# Antibody swaps against a helical face of an Smr domain protein

The surface covered by this antibody Fv was made of two helical stretches and the loops that follow them, with a mix of hydrophobic, polar and acidic side chains. It belongs to an Smr domain-containing protein from unclassified Gammaproteobacteria, and the sequence may represent just one domain.

Target: MTNLKLDLHGFRHHEVPLKVENFLYLNQENMPILIICGNSQKMINIVKDVLEGIDCTFEIGSGINYGCIIVRKI

Starting Fv: VH: EVQLVQSGAEVKKPGESLKISCKGSGYTFTSYSIGWVRQMPGKGLEWMGIINPGYSYTRYSPSFQGQVTISADKSISTAYLQWSSLKASDTAMYYCARGSKRSLLMVRFEYWGQGTLVTVSS VL: QSVLTQPPSVSGAPGQRVTISCTGSSSNIGLSDNVHWYQQLPGTAPKLLIYGVNKRPSGVPDRFSGSKSGTSASLAITGLQSEDEADYYCQSVDLSSFSTVFGGGTKLTVL

Predicted structure:
Amino acid sequence: MTNLKLDLHGFRHHEVPLKVENFLYLNQENMPILIICGNSQKMINIVKDVLEGIDCTFEIGSGINYGCIIVRKI
Amino acid sequence: EVQLVQSGAEVKKPGESLKISCKGSGYTFTSYSIGWVRQMPGKGLEWMGIINPGYSYTRYSPSFQGQVTISADKSISTAYLQWSSLKASDTAMYYCARGSKRSLLMVRFEYWGQGTLVTVSS
Amino acid sequence: QSVLTQPPSVSGAPGQRVTISCTGSSSNIGLSDNVHWYQQLPGTAPKLLIYGVNKRPSGVPDRFSGSKSGTSASLAITGLQSEDEADYYCQSVDLSSFSTVFGGGTKLTVL
């Protein structure tokens, strides 16, 4: 389990790209980081798109971890 | 094919304003950040700042914050770099470069414009 | 000077191997794998050469390779060719300035 979490509940979709990048930028030495997207496939896709632009290693949660994305390494 | 086409060379005097442009084509303009890089004569590359045209978010290098304005007009797929009052020390080559997707900080520059030479002399 | 320190110049003969270092700190090179390299041929715009420490974009030959150890990154060029004569720049995130930064650049001369 990670020491840091970014919970995206309550953020509008257009706010998320900057929020996610800033959080990861400020916490690069504190991997892994958990991003909580909730039960929104649209939110998951937005975060995935951000992560694909950063050159990081990440995993999309499934099953009981649905709605979570783990950023392993930057 | 992805292209970034910059406006032509400029010869200016100190105190004049200037706005140079970078037009992107061959991709969805609002899906990728555009950064600006200065290269003074005989010197290295300096990151100036970056814009995400889709969200209109900008980020400046500390050295350039307050010195220039970075903007974009997504209706014509064009990013801009602008000075309100040029100095002789602004003489340099200025490149625009397309970042990796919408990233502003953790970004690599995959495509580059041809450069715009700005000469500022009295 | 530059937050990322590169040697001002390196040289090698055709066919040889050269390396170019990029030395930083725990707040940049040592922070993450967001480390990239650019080639700038004389009179041209820079071109992305290596990204994410060691990944090559399409079209970049495998004689170009990258690595990182601690707070220092390295670009290696094997089978050196005259067209490799250029300036080379590293790039990294830099937490202390809340920005991304380029190294000072290295001029490679092919003898």

H: and L: mark the binder's heavy and light chains, each numbered sequentially, and unprefixed residues belong to the target. All structures and binding effects came from computation, with nothing measured. Each candidate was built on the best design so far, called the reference, and compared with it.

## The light-chain edge

Candidate 1, L:L31G + L:D33N, scored far above the start and became the reference. The start had no reliable placement on the target, so there were no old contacts to compare. Now L:N33 hydrogen-bonded to Q28, and L:G31 grazed E29. Shedding bulk and a negative charge near an acidic loop could both have helped, but the two effects were not separated.

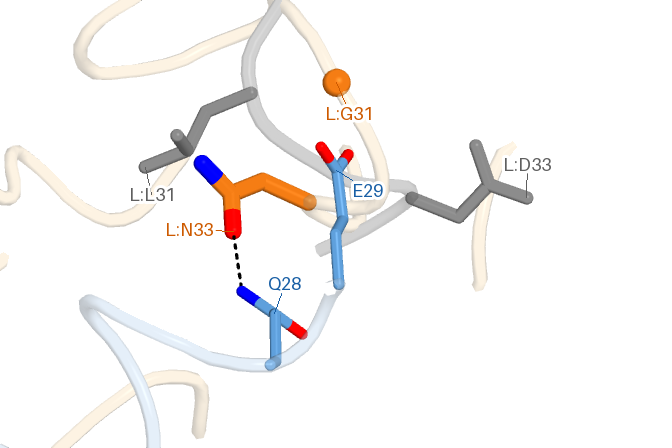
L:L31G + L:D33N near Q28 and E29, with the old binder overlaid on the new pose, old side chains gray, new ones orange and target residues blue. Dashes in these pictures mark polar contacts in a single prediction; the text follows the consensus of the predictions, so the two can differ.

Candidate 2, L:G31A + L:L95N, ranked far lower. L:A31 brushed Y25 and Q28 instead of E29. L:N95 still lay against Y25 and L26, although an amide probably suits that greasy patch less than leucine does. The binder shifted, and H:R59 lost its salt bridge to E21 and hydrogen bond to N22.

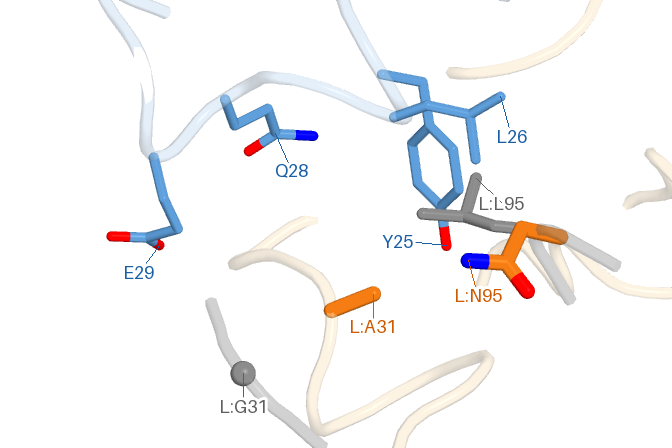
L:G31A + L:L95N with Y25, L26, Q28 and E29.

## The heavy-chain loops across the helices

Candidate 3, H:R102W + H:M106Y, was predicted to bind far worse. H:R102 had formed salt bridges with D49 and E52, which neutral tryptophan could not replace by resting on P17, D49 and V50. H:Y106 reached more of the target than methionine had, including E21, Q28 and I54, but the pose moved and H:Y57 left P17. The added contacts evidently did not offset the losses.

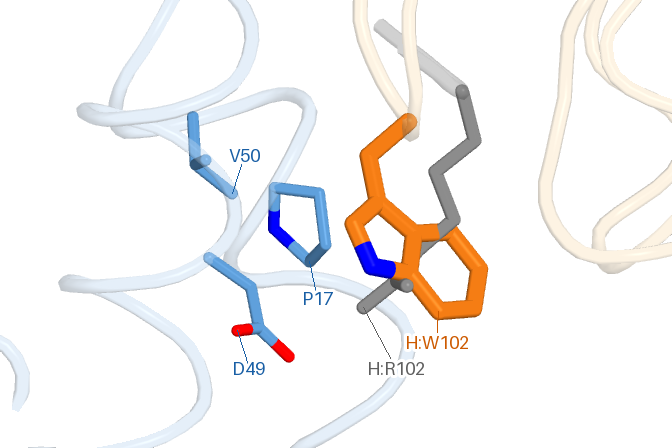
H:R102W near P17, D49 and V50, with the old binder overlaid on the new pose.

With candidate 4, H:G54Y + H:L105F, the modelled interaction got much weaker. H:G54 had made no lasting contact, while H:L105 had leaned on Y25. The two new rings may have crowded the loops, but the model gave no dependable pose in which to check.

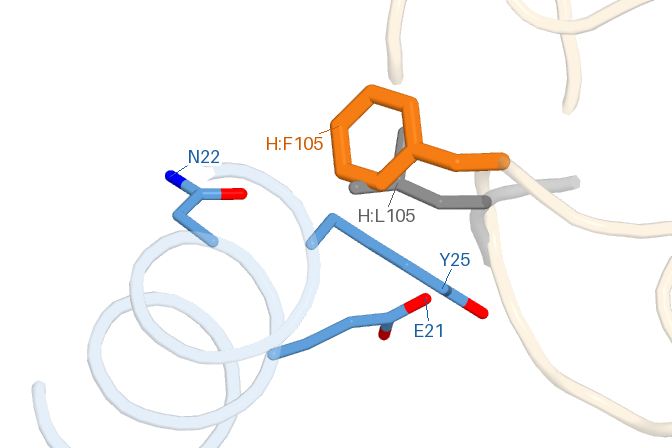
H:L105F beside E21, N22 and Y25.

Candidate 5, H:L105I + L:S32T, underperformed badly in silico. H:I105 kept Y25 and added contacts with E21 and N22, whereas L:T32 touched E29 without serine's hydrogen bonds. The binder moved, breaking the bridge from H:R59 to E21. Both swaps put a branch next to the backbone, which may have disturbed the loops despite their conservative look.

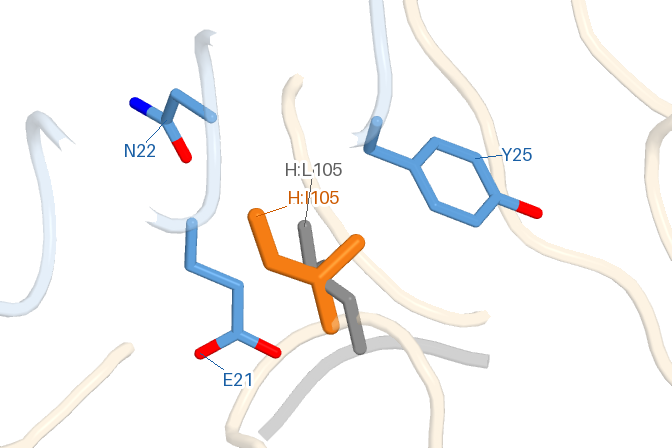
H:L105I beside E21, N22 and Y25.

Candidate 6, H:R102N + L:L95Y, scored far below the reference and could not be placed with confidence. Asparagine removed the charge that had paired with D49 and E52, and tyrosine enlarged the residue that had sat on Y25 and L26. Either could have been responsible.

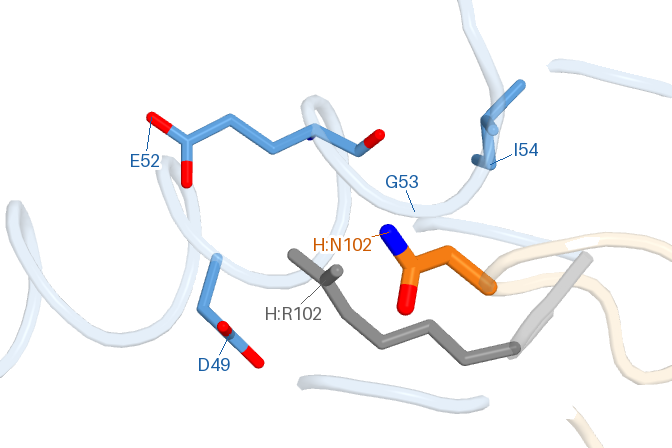
H:R102N near D49, E52, G53 and I54, with the variant overlaid on the earlier pose.

Candidate 7, H:Y55N + H:S103T, outperformed the reference in silico and replaced it. H:N55 gave up most of tyrosine's contact with D49, while H:T103 covered G53 as well as I54. Nearby, H:Y57 settled against H14 and hydrogen-bonded to its backbone, perhaps helped by having a smaller neighbour.

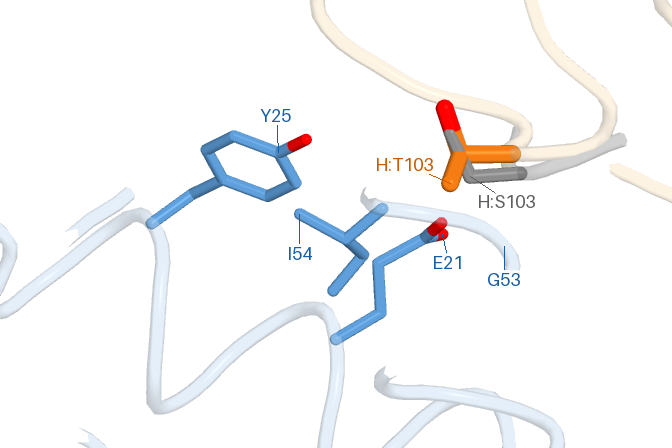
H:S103T among E21, Y25, G53 and I54.

Candidate 8, H:T58M + H:M106L, ranked lower. H:M58 only skimmed L18, as threonine had. H:L106 lost methionine's contact with Y25, and L:S32 lost its packing on Q28 and backbone hydrogen bond to E29, suggesting a disturbance that spread to the light chain.

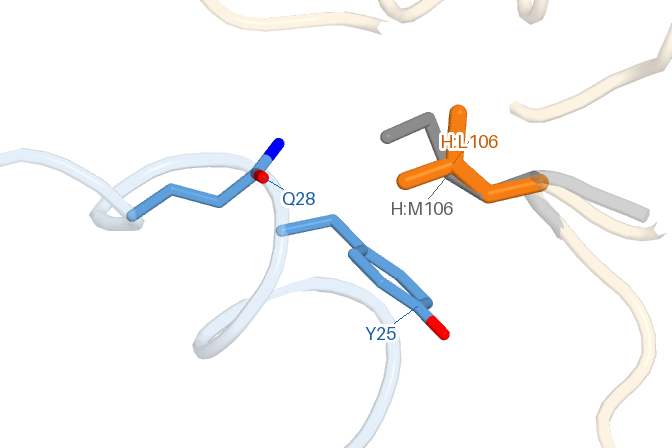
H:M106L near Y25 and Q28.

For candidate 9, H:T103N + L:S32E, predicted binding was much worse. H:N103 traded I54 for E21 and a hydrogen bond to the V50 backbone. L:E32 made a backbone hydrogen bond to Q28 but lost serine's bonds to E29, plausibly through repulsion between the two glutamates. In the shifted pose, H:Y57 also lost its bond to H14 and its packing on P17.

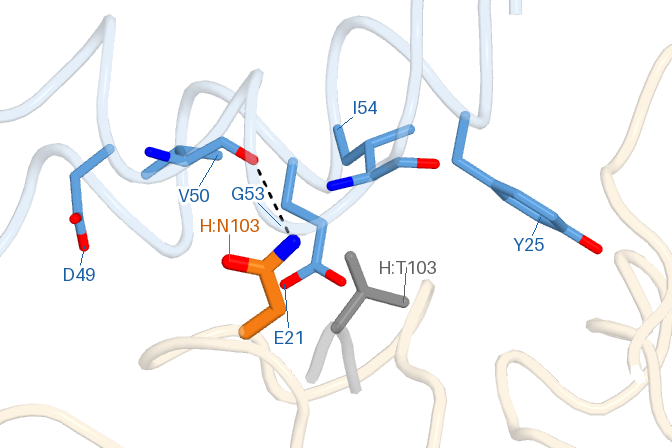
H:T103N with E21, V50, G53 and I54.

## Around E21 and N22

Candidate 10, H:R59K + H:L104I, scored far below the reference, with no trustworthy pose. H:R59 had done three jobs: lying on L18, pairing with E21 and hydrogen-bonding to N22. Lysine keeps the charge but lacks arginine's broad, flat hydrogen-bonding group. H:L104 had bonded to E21 through its backbone, which isoleucine might also have strained.

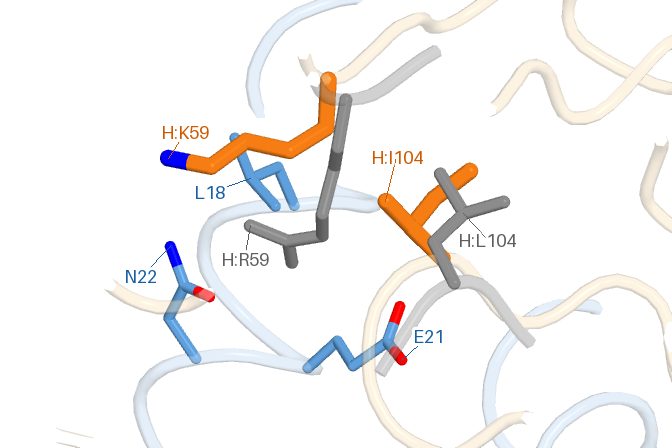
H:R59K + H:L104I with L18, E21 and N22.

Candidate 11, H:L104F + H:L105I, made the modelled interaction much weaker. Locally little looked amiss: H:F104 kept the backbone bond to E21 and reached L18, and H:I105 still covered E21 and Y25. However, H:Y57 lost L18 and its bond to H14, and H:R59 lost its salt bridge. The new ring may have competed with CDR-H2 for space.

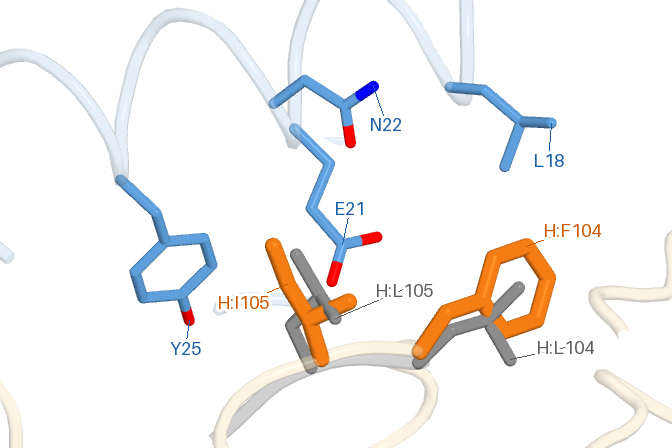
H:L104F + H:L105I with L18, E21, N22 and Y25.

Candidate 12, H:R59L + H:T103R, ranked far lower and had no reliable placement. Leucine cannot reproduce arginine's polar bonds to E21 and N22. The new arginine was also probably too long for the spot where threonine had fitted against G53 and I54.

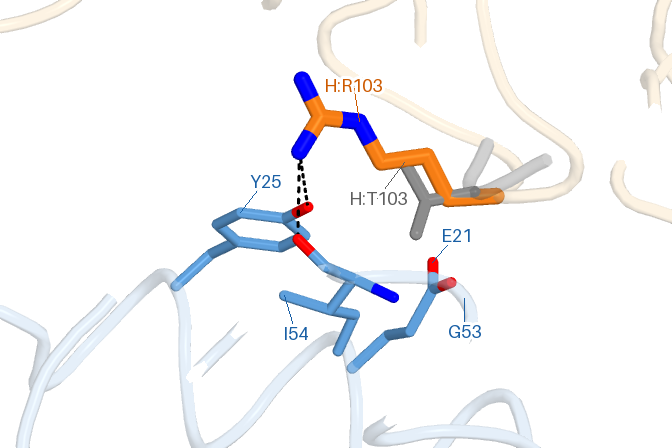
H:T103R among E21, Y25, G53 and I54.

Candidate 13, H:R59Q + H:K101S, underperformed by a wide margin in silico. H:Q59 held none of arginine's contacts. H:S101 lost lysine's hydrogen bond to the I54 backbone and only grazed D49, V50 and G53. The binder slid and H:Y57 left H14 and P17, consistent with the loss of anchors on both helical stretches.

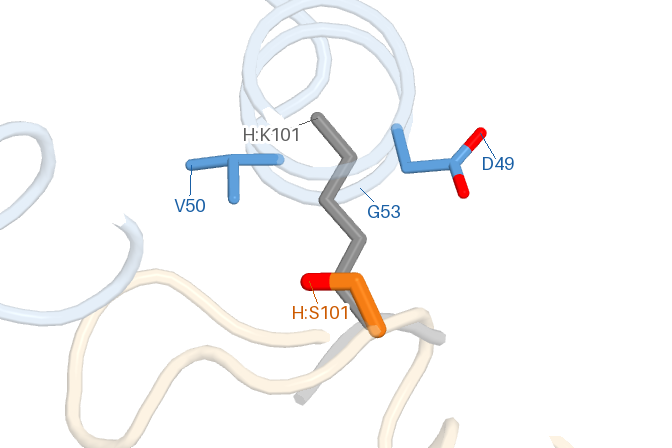
H:K101S near D49, V50 and G53, with the old binder overlaid on the new pose.

## Around Y25 and the adjoining loop

Candidate 14, H:L105P + L:G31R, was predicted to bind far worse, and its pose was uncertain. Proline removed both the leucine that had covered E21 and Y25 and a backbone NH. Arginine might have paired with E29, which glycine had brushed, but any such benefit could not be seen in this combination.

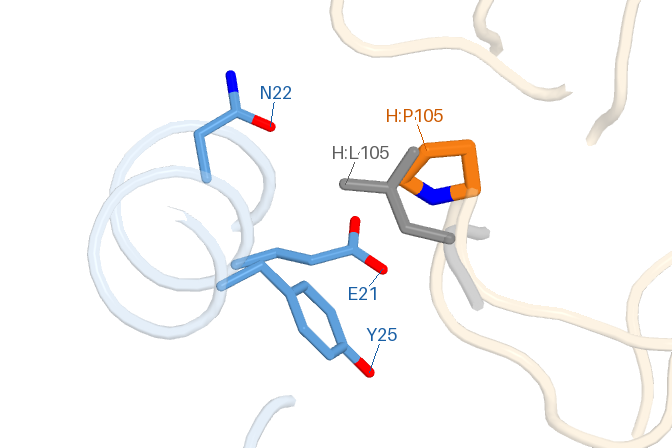
H:L105P beside E21, N22 and Y25.

Candidate 15, H:N55Y + L:S32G, scored below the reference. L:G32 lost serine's hold on Q28 and E29, and L:L95 came off L26. H:Y55 regained D49 while H:Y57 lost H14, mirroring candidate 7. That pattern suggested that tyrosine at H:55 hindered its neighbour, although its share of the decline remained unknown.

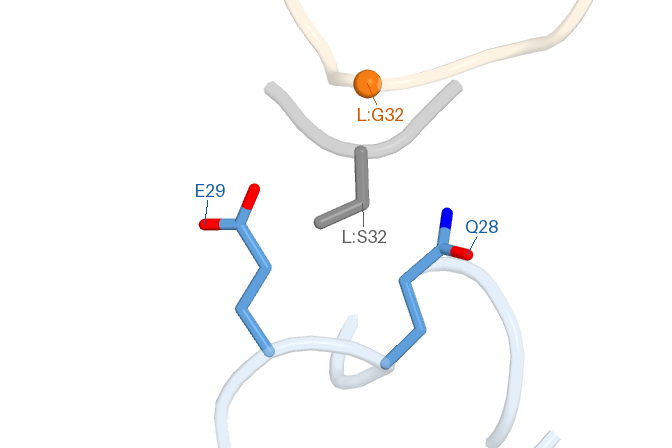
L:S32G near Q28 and E29.

Candidate 16, H:M106I + L:F98T, ranked far lower and yielded no convincing pose. L:F98 had spanned N22 and L26, a surface threonine is probably too small to cover. Branched isoleucine may also have fitted poorly where flexible methionine had met Y25.

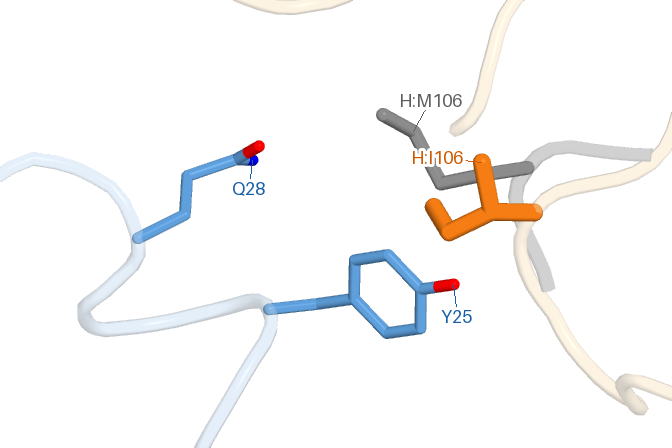
H:M106I near Y25 and Q28, with the variant overlaid on the earlier pose.

With candidate 17, H:T103S + H:M106G, the modelled interaction got stronger, and both swaps were kept. H:S103 stayed on I54 and hydrogen-bonded to the G53 backbone through both its side chain and its own backbone. H:G106 scarcely reached Y25, and L:S32 lost some packing on E29, but H:L105 gained a backbone hydrogen bond to Y25. Serine had lacked those G53 bonds when methionine was present, so glycine may have let the loop settle differently.

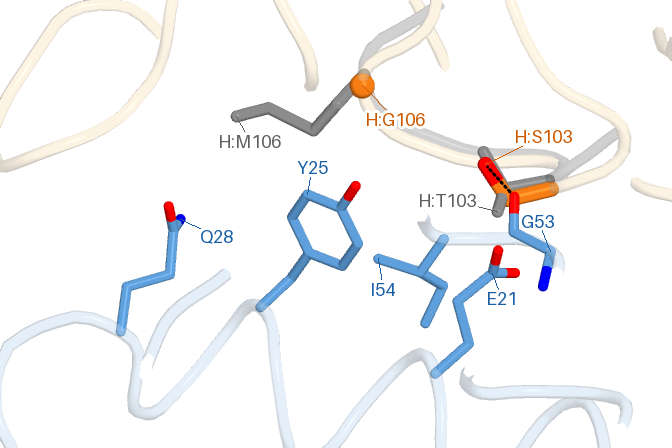
H:T103S + H:M106G with E21, Y25, Q28, G53 and I54.

## The whole interface

Candidate 17 was the best design overall, ranking far above the start with a confidently predicted interface. Its net swaps were H:Y55N + H:M106G + L:L31G + L:D33N, since H:103 had returned to serine.

Final Fv: VH: EVQLVQSGAEVKKPGESLKISCKGSGYTFTSYSIGWVRQMPGKGLEWMGIINPGNSYTRYSPSFQGQVTISADKSISTAYLQWSSLKASDTAMYYCARGSKRSLLGVRFEYWGQGTLVTVSS VL: QSVLTQPPSVSGAPGQRVTISCTGSSSNIGGSNNVHWYQQLPGTAPKLLIYGVNKRPSGVPDRFSGSKSGTSASLAITGLQSEDEADYYCQSVDLSSFSTVFGGGTKLTVL

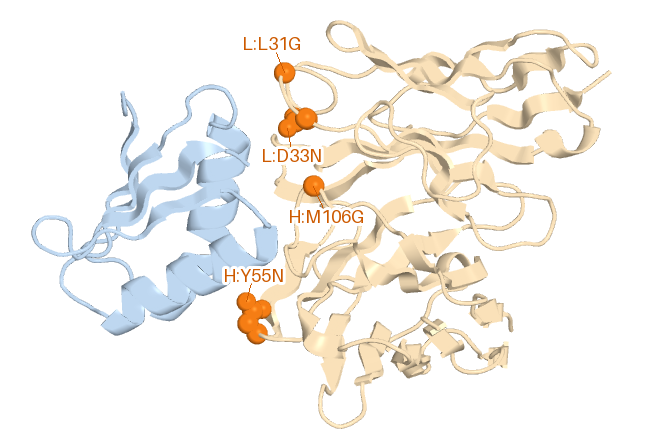
The final complex, with the target pale blue, the binder pale orange and side chains that differ from the start as orange spheres.

The predictions favored an arginine at each of two acidic sites: H:R59 at E21, and H:R102 at D49 and E52. They also favored hydrophobic cover, with H:Y57 over H14, P17 and L18, H:L105 and L:L95 on Y25, and L:F98 on N22 and L26. Small polar side chains suited the edges, with L:S32 and L:N33 at Q28 and E29, and H:S103 at G53. CDR-H3 added hydrogen bonds from H:K101 to the I54 backbone, and from its own backbone at H:104 and H:105 to E21.

Because swaps came in pairs, advice on any one position is an inference. The predictions leaned toward keeping H:55, H:106 and L:31 small. They argued against replacing either arginine, adding rings or backbone-adjacent branches at H:104 to H:106, making the light chain's hydrophobic contacts polar, or placing an acid beside E29.